# Nanobody variants against soluble cytochrome b562

The target was soluble cytochrome b562 from Enterobacterales.

Target sequence: MKKTLKVLAALTLLGASSWAMAAELADDMDTLAANYKIVLKTDSTDTFKQSLQNMRAAAMDAQKGTPPKLESKAPDSPEMKEFRQGLATLIGQIDQSMALANQGKLEDARKVAEGFKQTRDANHKKFR

Starting nanobody, numbered sequentially rather than by an antibody scheme: QLQLQESGPGLVKPSETLSLTCTVSGGSVSEAIESWSWIRQPPGKGLEWIGLISDNGIAHYNPSLKNRVTISVDTSKNQFSLKLSSVTAADTAVYYCARTDALSQRFTSRGQGTLVTVSS

The predicted pose of the binder on its target:
Amino acid sequence: MKKTLKVLAALTLLGASSWAMAAELADDMDTLAANYKIVLKTDSTDTFKQSLQNMRAAAMDAQKGTPPKLESKAPDSPEMKEFRQGLATLIGQIDQSMALANQGKLEDARKVAEGFKQTRDANHKKFR
Amino acid sequence: QLQLQESGPGLVKPSETLSLTCTVSGGSVSEAIESWSWIRQPPGKGLEWIGLISDNGIAHYNPSLKNRVTISVDTSKNQFSLKLSSVTAADTAVYYCARTDALSQRFTSRGQGTLVTVSS
Repeated sequence: MKKTLKVLAALTLLGASSWAMAAELADDMDTLAANYKIVLKTDSTDTFKQSLQNMRAAAMDAQKGTPPKLESKAPDSPEMKEFRQGLATLIGQIDQSMALANQGKLEDARKVAEGFKQTRDANHKKFR
Repeated sequence: QLQLQESGPGLVKPSETLSLTCTVSGGSVSEAIESWSWIRQPPGKGLEWIGLISDNGIAHYNPSLKNRVTISVDTSKNQFSLKLSSVTAADTAVYYCARTDALSQRFTSRGQGTLVTVSS
């Protein structure tokens, strides 16, 4: 009884924690997608910068999450490291785009932002 | 509304090439923010990502399949297609085409699927 109860409670707590982290990650990914559409279309430098900031915050938060397909992997597994590295690369690209926008170079900043998609597509296959 | 429809032969002989086409309506294959994927589900197994093609025309493939897979786009017909060479019984699956959001790497639209059986 006690041994079985401890195992069930541990599995329940781990399952609940994984579910909560997956829901947060899904929200972060929605934030990334919605703000990226704005970044690619807006003529407003202020709106461009705000959407990049929203994307950056979502990417930072997403690094703490676990994709559903990787829920069985250890936090220090190669797959989890590659997931977090993919987001770190995106954050670096966002910072490059923001720097150009801060200089008033919106066209150049958008060209950098167009590269976000290409980098993610190149790494897509590992986390499906 | 966006719709995707798979088409192609349902039966392919071993060692031949599996060829499928996805017709996109209600949207454009040239859409800059979207990427176009092929996925499959072998009987009794989970979904397996085959590959995608980006809006710049560059394809990315599942490493386990990459030597046998070609994905291409025909913008004039608003279609993208899959060729999988040297098929075996292990390639029997339901094949789906899908629209993928590149940043989240999530499927945002998917076709109904088409069964392809590899058999003599």

Every structure and binding outcome here was predicted by computation, not measured.

## Step 1: S104I

Once S104I was made, the binder was predicted to grip the target more loosely than the starting design, which remained the baseline. Ser104, in the binder's CDR3, had rested against target Met29. Isoleucine might seem a good partner for methionine, but the variant could not be placed on the target with confidence. Its larger, branched side chain may have needed more room than the site offered.

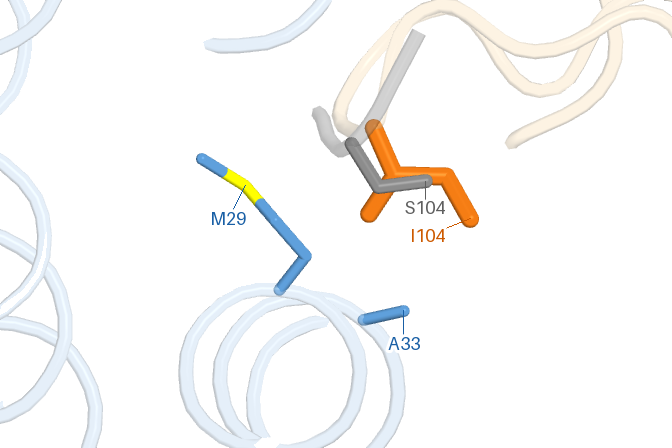
S104I beside target Met29 and Ala33, with the old side chain in gray, the new one in orange and target residues in blue. Each close-up shows one of several predicted models, with close polar atoms joined by dashes; the text counts only contacts that most of the models share.

## Step 2: N56D

The computed effect of N56D on binding was negative, and the mutation was dropped. Asn56 in CDR2 had formed a hydrogen bond with target Gln118, whereas the variant had no reliable bound structure. Aspartate is close to asparagine in shape but carries a negative charge and lacks the amide's hydrogen-bond donor. Either difference could have mattered.

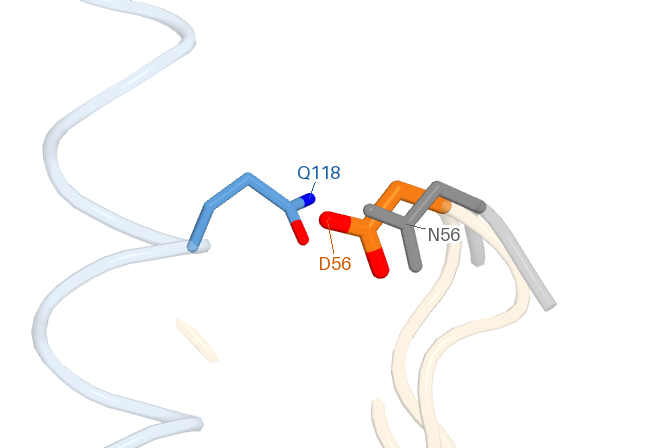
N56D near target Gln118, overlaid on the baseline pose.

## Step 3: Q105L

The Q105L variant's predicted affinity decreased, so the baseline stood. Gln105 in CDR3 had hydrogen-bonded to the backbone of target Arg120 and lain against target His124, to which its own backbone also bonded. The variant's contacts were uncertain. Leucine offers similar bulk but cannot make side-chain hydrogen bonds, which suggested that the glutamine's polar tip helped hold the loop in place.

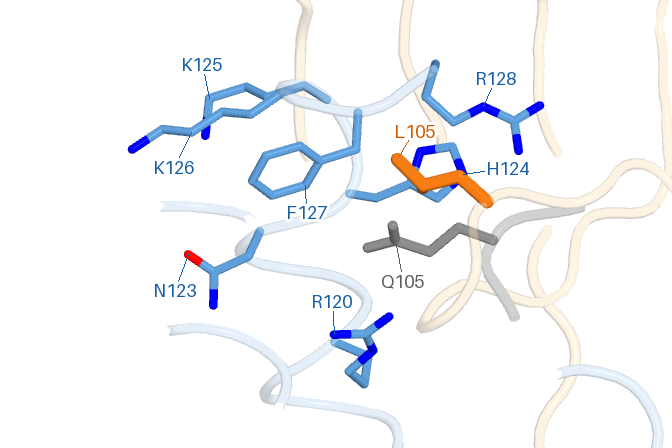
Q105L on the baseline pose, with target residues including Arg120, His124 and Phe127.

## Step 4: H60I

With H60I introduced, the nanobody became a weaker binder in the prediction, and histidine was kept. His60 in CDR2 had sat against target Asp121 and Ala122. No dependable complex emerged with isoleucine. A flat, polar ring probably suited the surface beside a charged aspartate better than a branched hydrocarbon did.

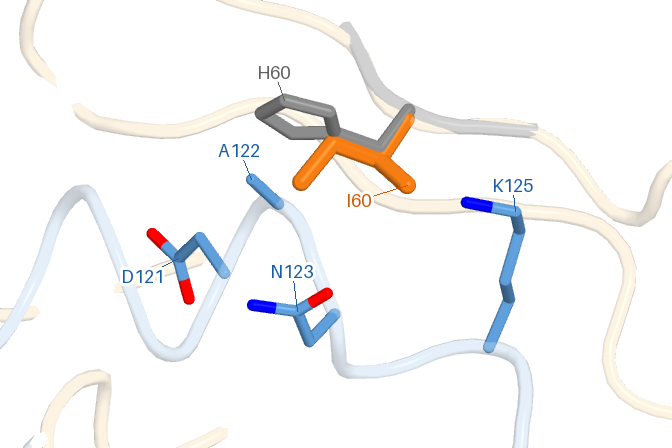
H60I on the baseline pose, near target Asp121, Ala122 and Lys125.

## Step 5: D101E/F107Y

D101E/F107Y improved predicted binding and became the new baseline. Both mutations lay in CDR3. Asp101 had only grazed target Ala33, and the longer Glu101 settled against it. Phe107 had made no consistent contact, whereas Tyr107 leaned on target His124.

Glutamate's extra methylene may have supplied useful reach, and tyrosine's hydroxyl may have helped orient its ring beside the histidine. Neither mutation was tried alone, so the gain belonged to the pair.

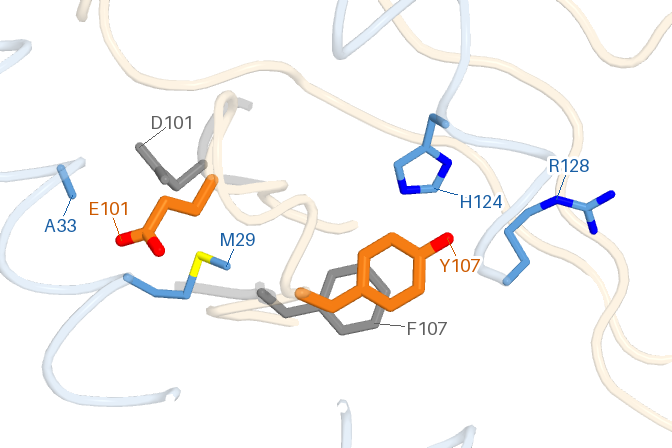
D101E/F107Y with target Met29, Ala33, His124 and Arg128.

## Step 6: L103P

Predicted affinity following L103P turned out far lower, and the baseline was unchanged. Leu103 in CDR3 had nestled among target Leu32, Tyr36, Phe116 and Arg120, with its backbone hydrogen-bonded to Arg120. The variant found no convincing position on the target. Proline reaches less far and constrains the backbone, so it could have both vacated this largely hydrophobic patch and distorted the loop.

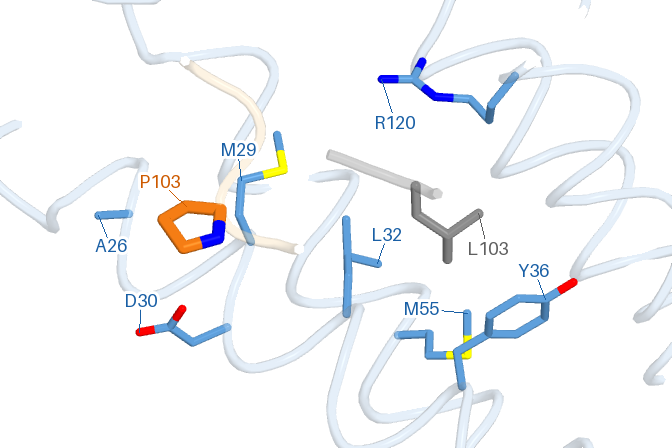
L103P on the baseline pose, with target residues including Leu32, Tyr36 and Arg120.

## Step 7: T100R/L103H

With T100R/L103H, the binder was expected to hold the target far more loosely than the baseline did, and neither mutation was kept. In CDR3, Thr100 had only brushed target His124, while Leu103 had occupied the patch around target Leu32, Tyr36 and Phe116.

The variant's placement was unresolved. A polar histidine may have been a poor substitute for leucine, and a long, charged arginine may have crowded the loop, but their effects could not be separated.

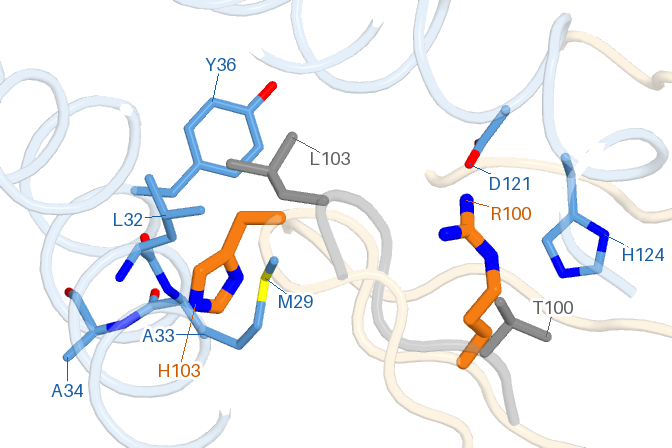
T100R/L103H on the baseline pose, near target Leu32, Tyr36, Asp121 and His124.

## Step 8: H60L

The modelled effect of H60L on binding was strongly negative, so it was discarded. In this baseline, binder His60 hydrogen-bonded to target Gln118 as well as touching Asp121 and Ala122. Leucine's side chain could not supply that bond, and no trustworthy complex was obtained. Together with H60I, this suggested that aliphatic bulk was no replacement for the histidine's shape and polarity.

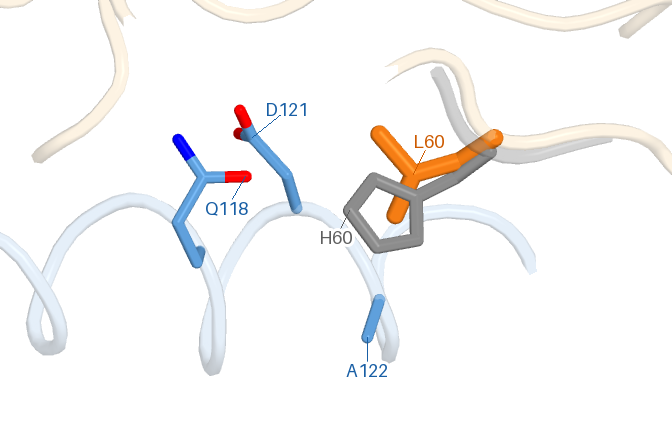
H60L on the baseline pose, beside target Gln118, Asp121 and Ala122.

## Step 9: H60L/L103E

The H60L/L103E variant's computed affinity fell sharply, and the baseline stayed. It replaced both the binder histidine beside target Gln118, Asp121 and Ala122 and the binder leucine on the hydrophobic patch, leaving no well-defined binding mode. Burying a glutamate there would probably be costly. However, H60L alone had already caused a large predicted loss, so this step did not establish what L103E contributed.

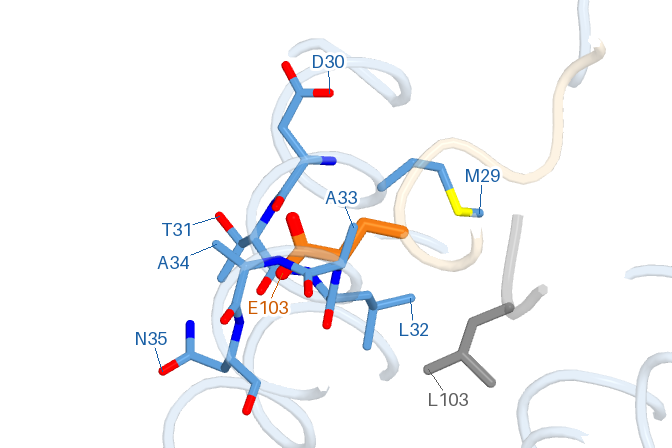
The L103E mutation on the baseline pose, near target Met29, Asp30, Leu32 and Ala33.

## Step 10: L103K

Once L103K was introduced, the nanobody was predicted to be a much weaker binder, and leucine was retained. Leu103 had contacted target Leu32, Tyr36, Phe116 and Arg120, but lysine's contacts could not be assigned reliably. Despite its long hydrocarbon stem, lysine ends in a positive charge, which likely fitted poorly among nonpolar groups and beside an arginine.

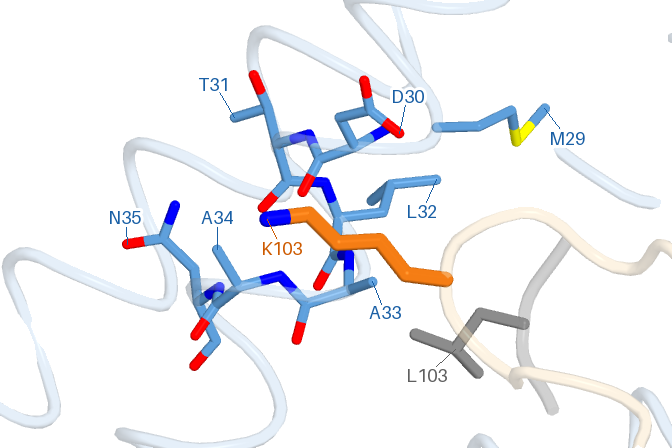
L103K on the baseline pose, with target residues from Met29 to Asn35.

## Step 11: T100V

Relative to the baseline, T100V improved modelled binding, and it was carried forward with D101E/F107Y. Binder Thr100 had made glancing contact with target His124, and Val100 had no persistent target contact at this stage. Elsewhere in CDR3, Arg106 gained packing against target Met29.

Contacts at the mutated position did not explain the gain. Valine keeps threonine's branched shape while exchanging a hydroxyl for a methyl, so it may have acted indirectly through the loop's internal packing.

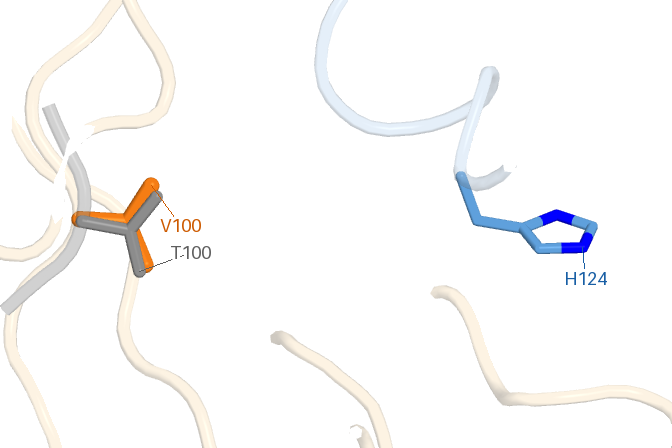
T100V with target His124.

## Step 12: Q105R

Computed affinity following Q105R came out much lower, and the mutation was set aside. In the current baseline, binder Gln105 lay against target Arg120 and hydrogen-bonded to Asp121. Arginine might in principle have paired with that aspartate, but the variant had no credible docked arrangement. Its extra length and a positive charge beside target Arg120 were plausible causes. Taken with Q105L, this pointed to a preference for a neutral, polar side chain.

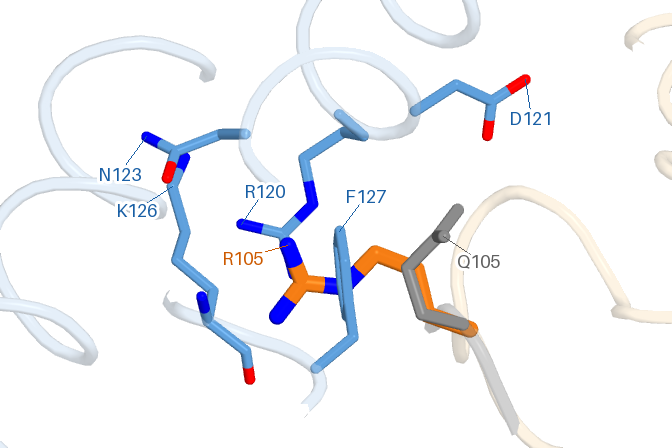
Q105R on the baseline pose, near target Arg120, Asp121 and Phe127.

## Step 13: S54R

After S54R, the binder's predicted grip was far looser than the baseline's, so serine stayed. Ser54 in CDR2 had hydrogen-bonded to target Gln118, and the arginine variant could not be positioned with any certainty. The much larger side chain may not have fitted where serine approached so closely, and it would have brought positive charge near target Lys117.

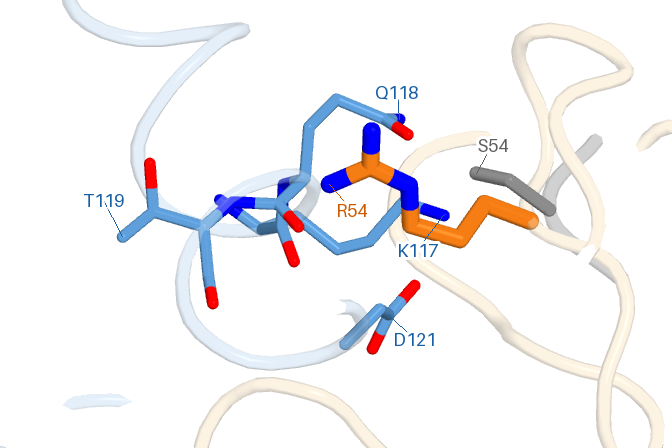
S54R on the baseline pose, beside target Lys117, Gln118 and Asp121.

## Step 14: L103D

The predicted effect of L103D on binding was severely negative, and the baseline held. Binder Leu103 had by now been resting on target Tyr36, Phe116 and Lys117, still with its backbone bond to Arg120. The aspartate variant gave no reliable interface. Short and charged, aspartate probably could not cover the aromatic surface, consistent with the other replacements tried for this leucine.

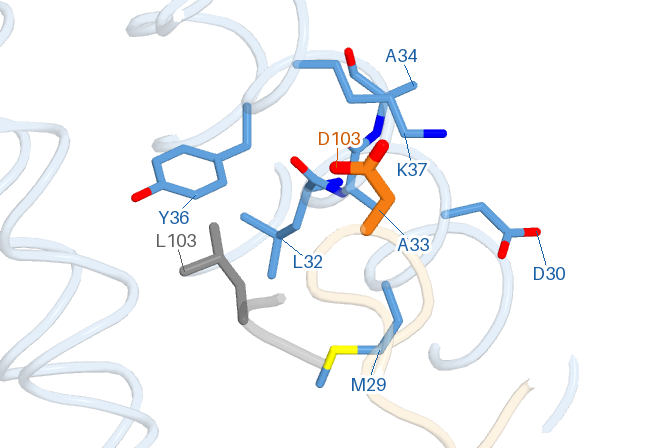
L103D on the baseline pose, with target residues including Leu32, Ala33 and Tyr36.

## Step 15: N56H

The N56H variant's modelled affinity decreased greatly, and it was not adopted. Binder Asn56 only skimmed target Gln118 in this baseline, and the variant's bound structure was uncertain. So slight a contact did not explain so large a loss. Since aspartate had also fared poorly, asparagine may have been supporting the shape of CDR2.

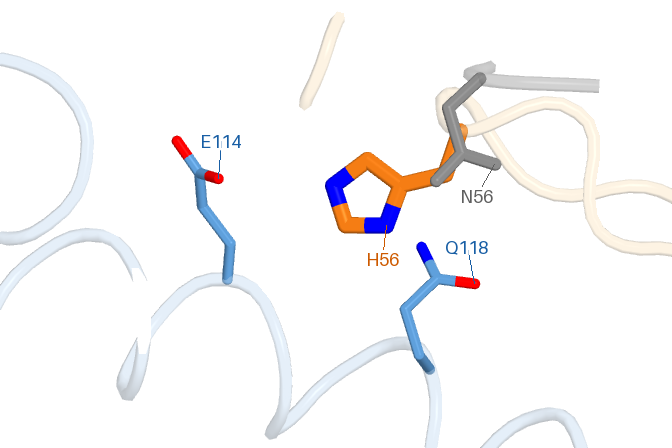
N56H on the baseline pose, near target Glu114 and Gln118.

## Step 16: H60F/Q105V

With H60F/Q105V introduced, the design became a far weaker binder by prediction, and both mutations were rejected. Binder His60 had lain against target Asp121 and Ala122, while binder Gln105 had touched target Arg120 and hydrogen-bonded to Asp121. No new contacts could be established with confidence. Both mutations removed polar groups around the same target aspartate, a plausible penalty, though the loss could not be assigned to either alone.

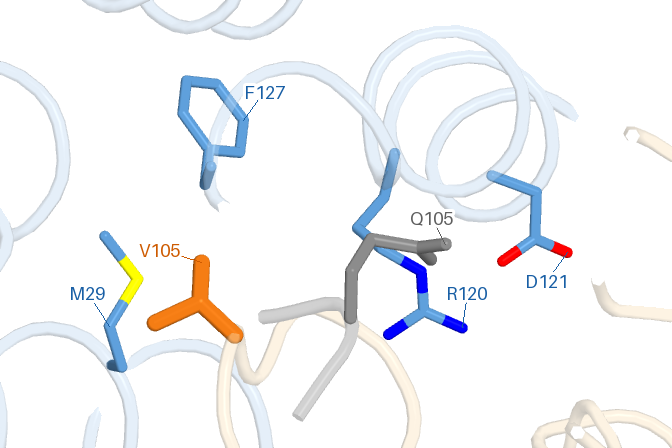
The Q105V mutation with target Met29, Arg120, Asp121 and Phe127.

## Step 17: I33A

I33A improved predicted binding over the baseline and was kept. Ile33 in CDR1 had pressed against target Tyr36 and Lys37, and the smaller alanine retained only the Lys37 contact. Binder Ala32 gained a backbone hydrogen bond to target Lys117, and framework Asn62 came to rest on target Lys125. Meanwhile, binder Ser35 lost its hydrogen bond to target Lys117, and binder Arg106 lost its packing against target Met29.

These scattered changes suggested that trimming the side chain let the nanobody seat itself a little differently.

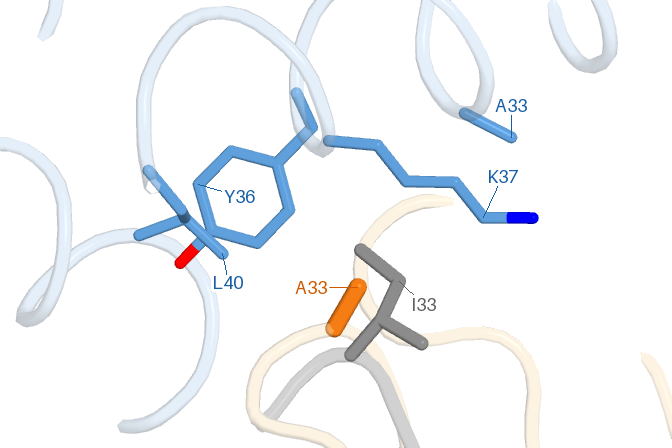
Binder mutation I33A with target Ala33, Tyr36, Lys37 and Leu40.

## The resulting design and the target's preferences

The best design carried I33A/T100V/D101E/F107Y. Its predicted binding was far better than that of the start, and its interface was modelled with confidence.

Final sequence: QLQLQESGPGLVKPSETLSLTCTVSGGSVSEAAESWSWIRQPPGKGLEWIGLISDNGIAHYNPSLKNRVTISVDTSKNQFSLKLSSVTAADTAVYYCARVEALSQRYTSRGQGTLVTVSS

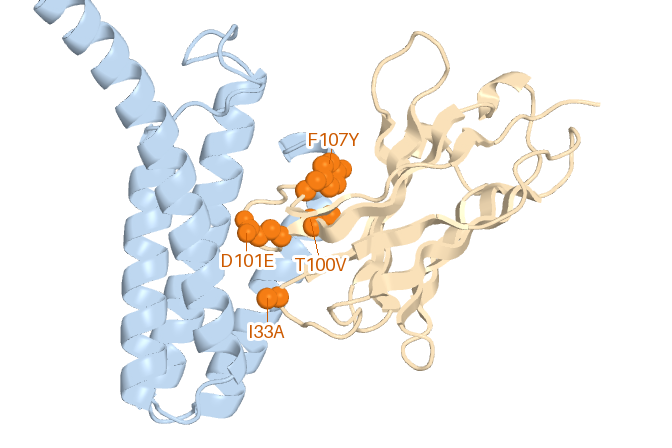
The whole final complex, with the target in pale blue, the binder in pale orange and side chains that differ from the start as orange spheres.

On this mostly helical site, the predictions favored a hydrophobic CDR3 anchor with polar neighbors. Binder Leu103 covered target Leu32, Tyr36 and Phe116, and its backbone bonded to Arg120. Binder Gln105 hydrogen-bonded to target Asp121 and His124 while reaching Phe127 and Arg128. Target His124 was also surrounded by binder Trp49, Leu52, Val100 and Tyr107, the last adding a hydrogen bond. Binder Arg106 formed a salt bridge with target Asp30. Binder Glu101, tested only together with Tyr107, touched target Ala33 but lay close to the like charge of Asp30.

Around target Lys117, Gln118 and Asp121, the favored design relied on close polar contacts: hydrogen bonds from binder Ser35 and Ser54 and from the Ala32 and Glu34 backbones, plus a salt bridge from Asp55. Binder Glu31 paired with target Lys41.

Overall, the predictions favored a binder with leucine at 103, a neutral amide at 105, histidine at 60, asparagine at 56, valine at 100, the Glu101/Tyr107 pair, and small side chains at 33, 54 and 104. They argued against charge or proline at 103, aliphatic replacements at 60, leucine or arginine at 105, and added bulk where a small residue already sat close to the target.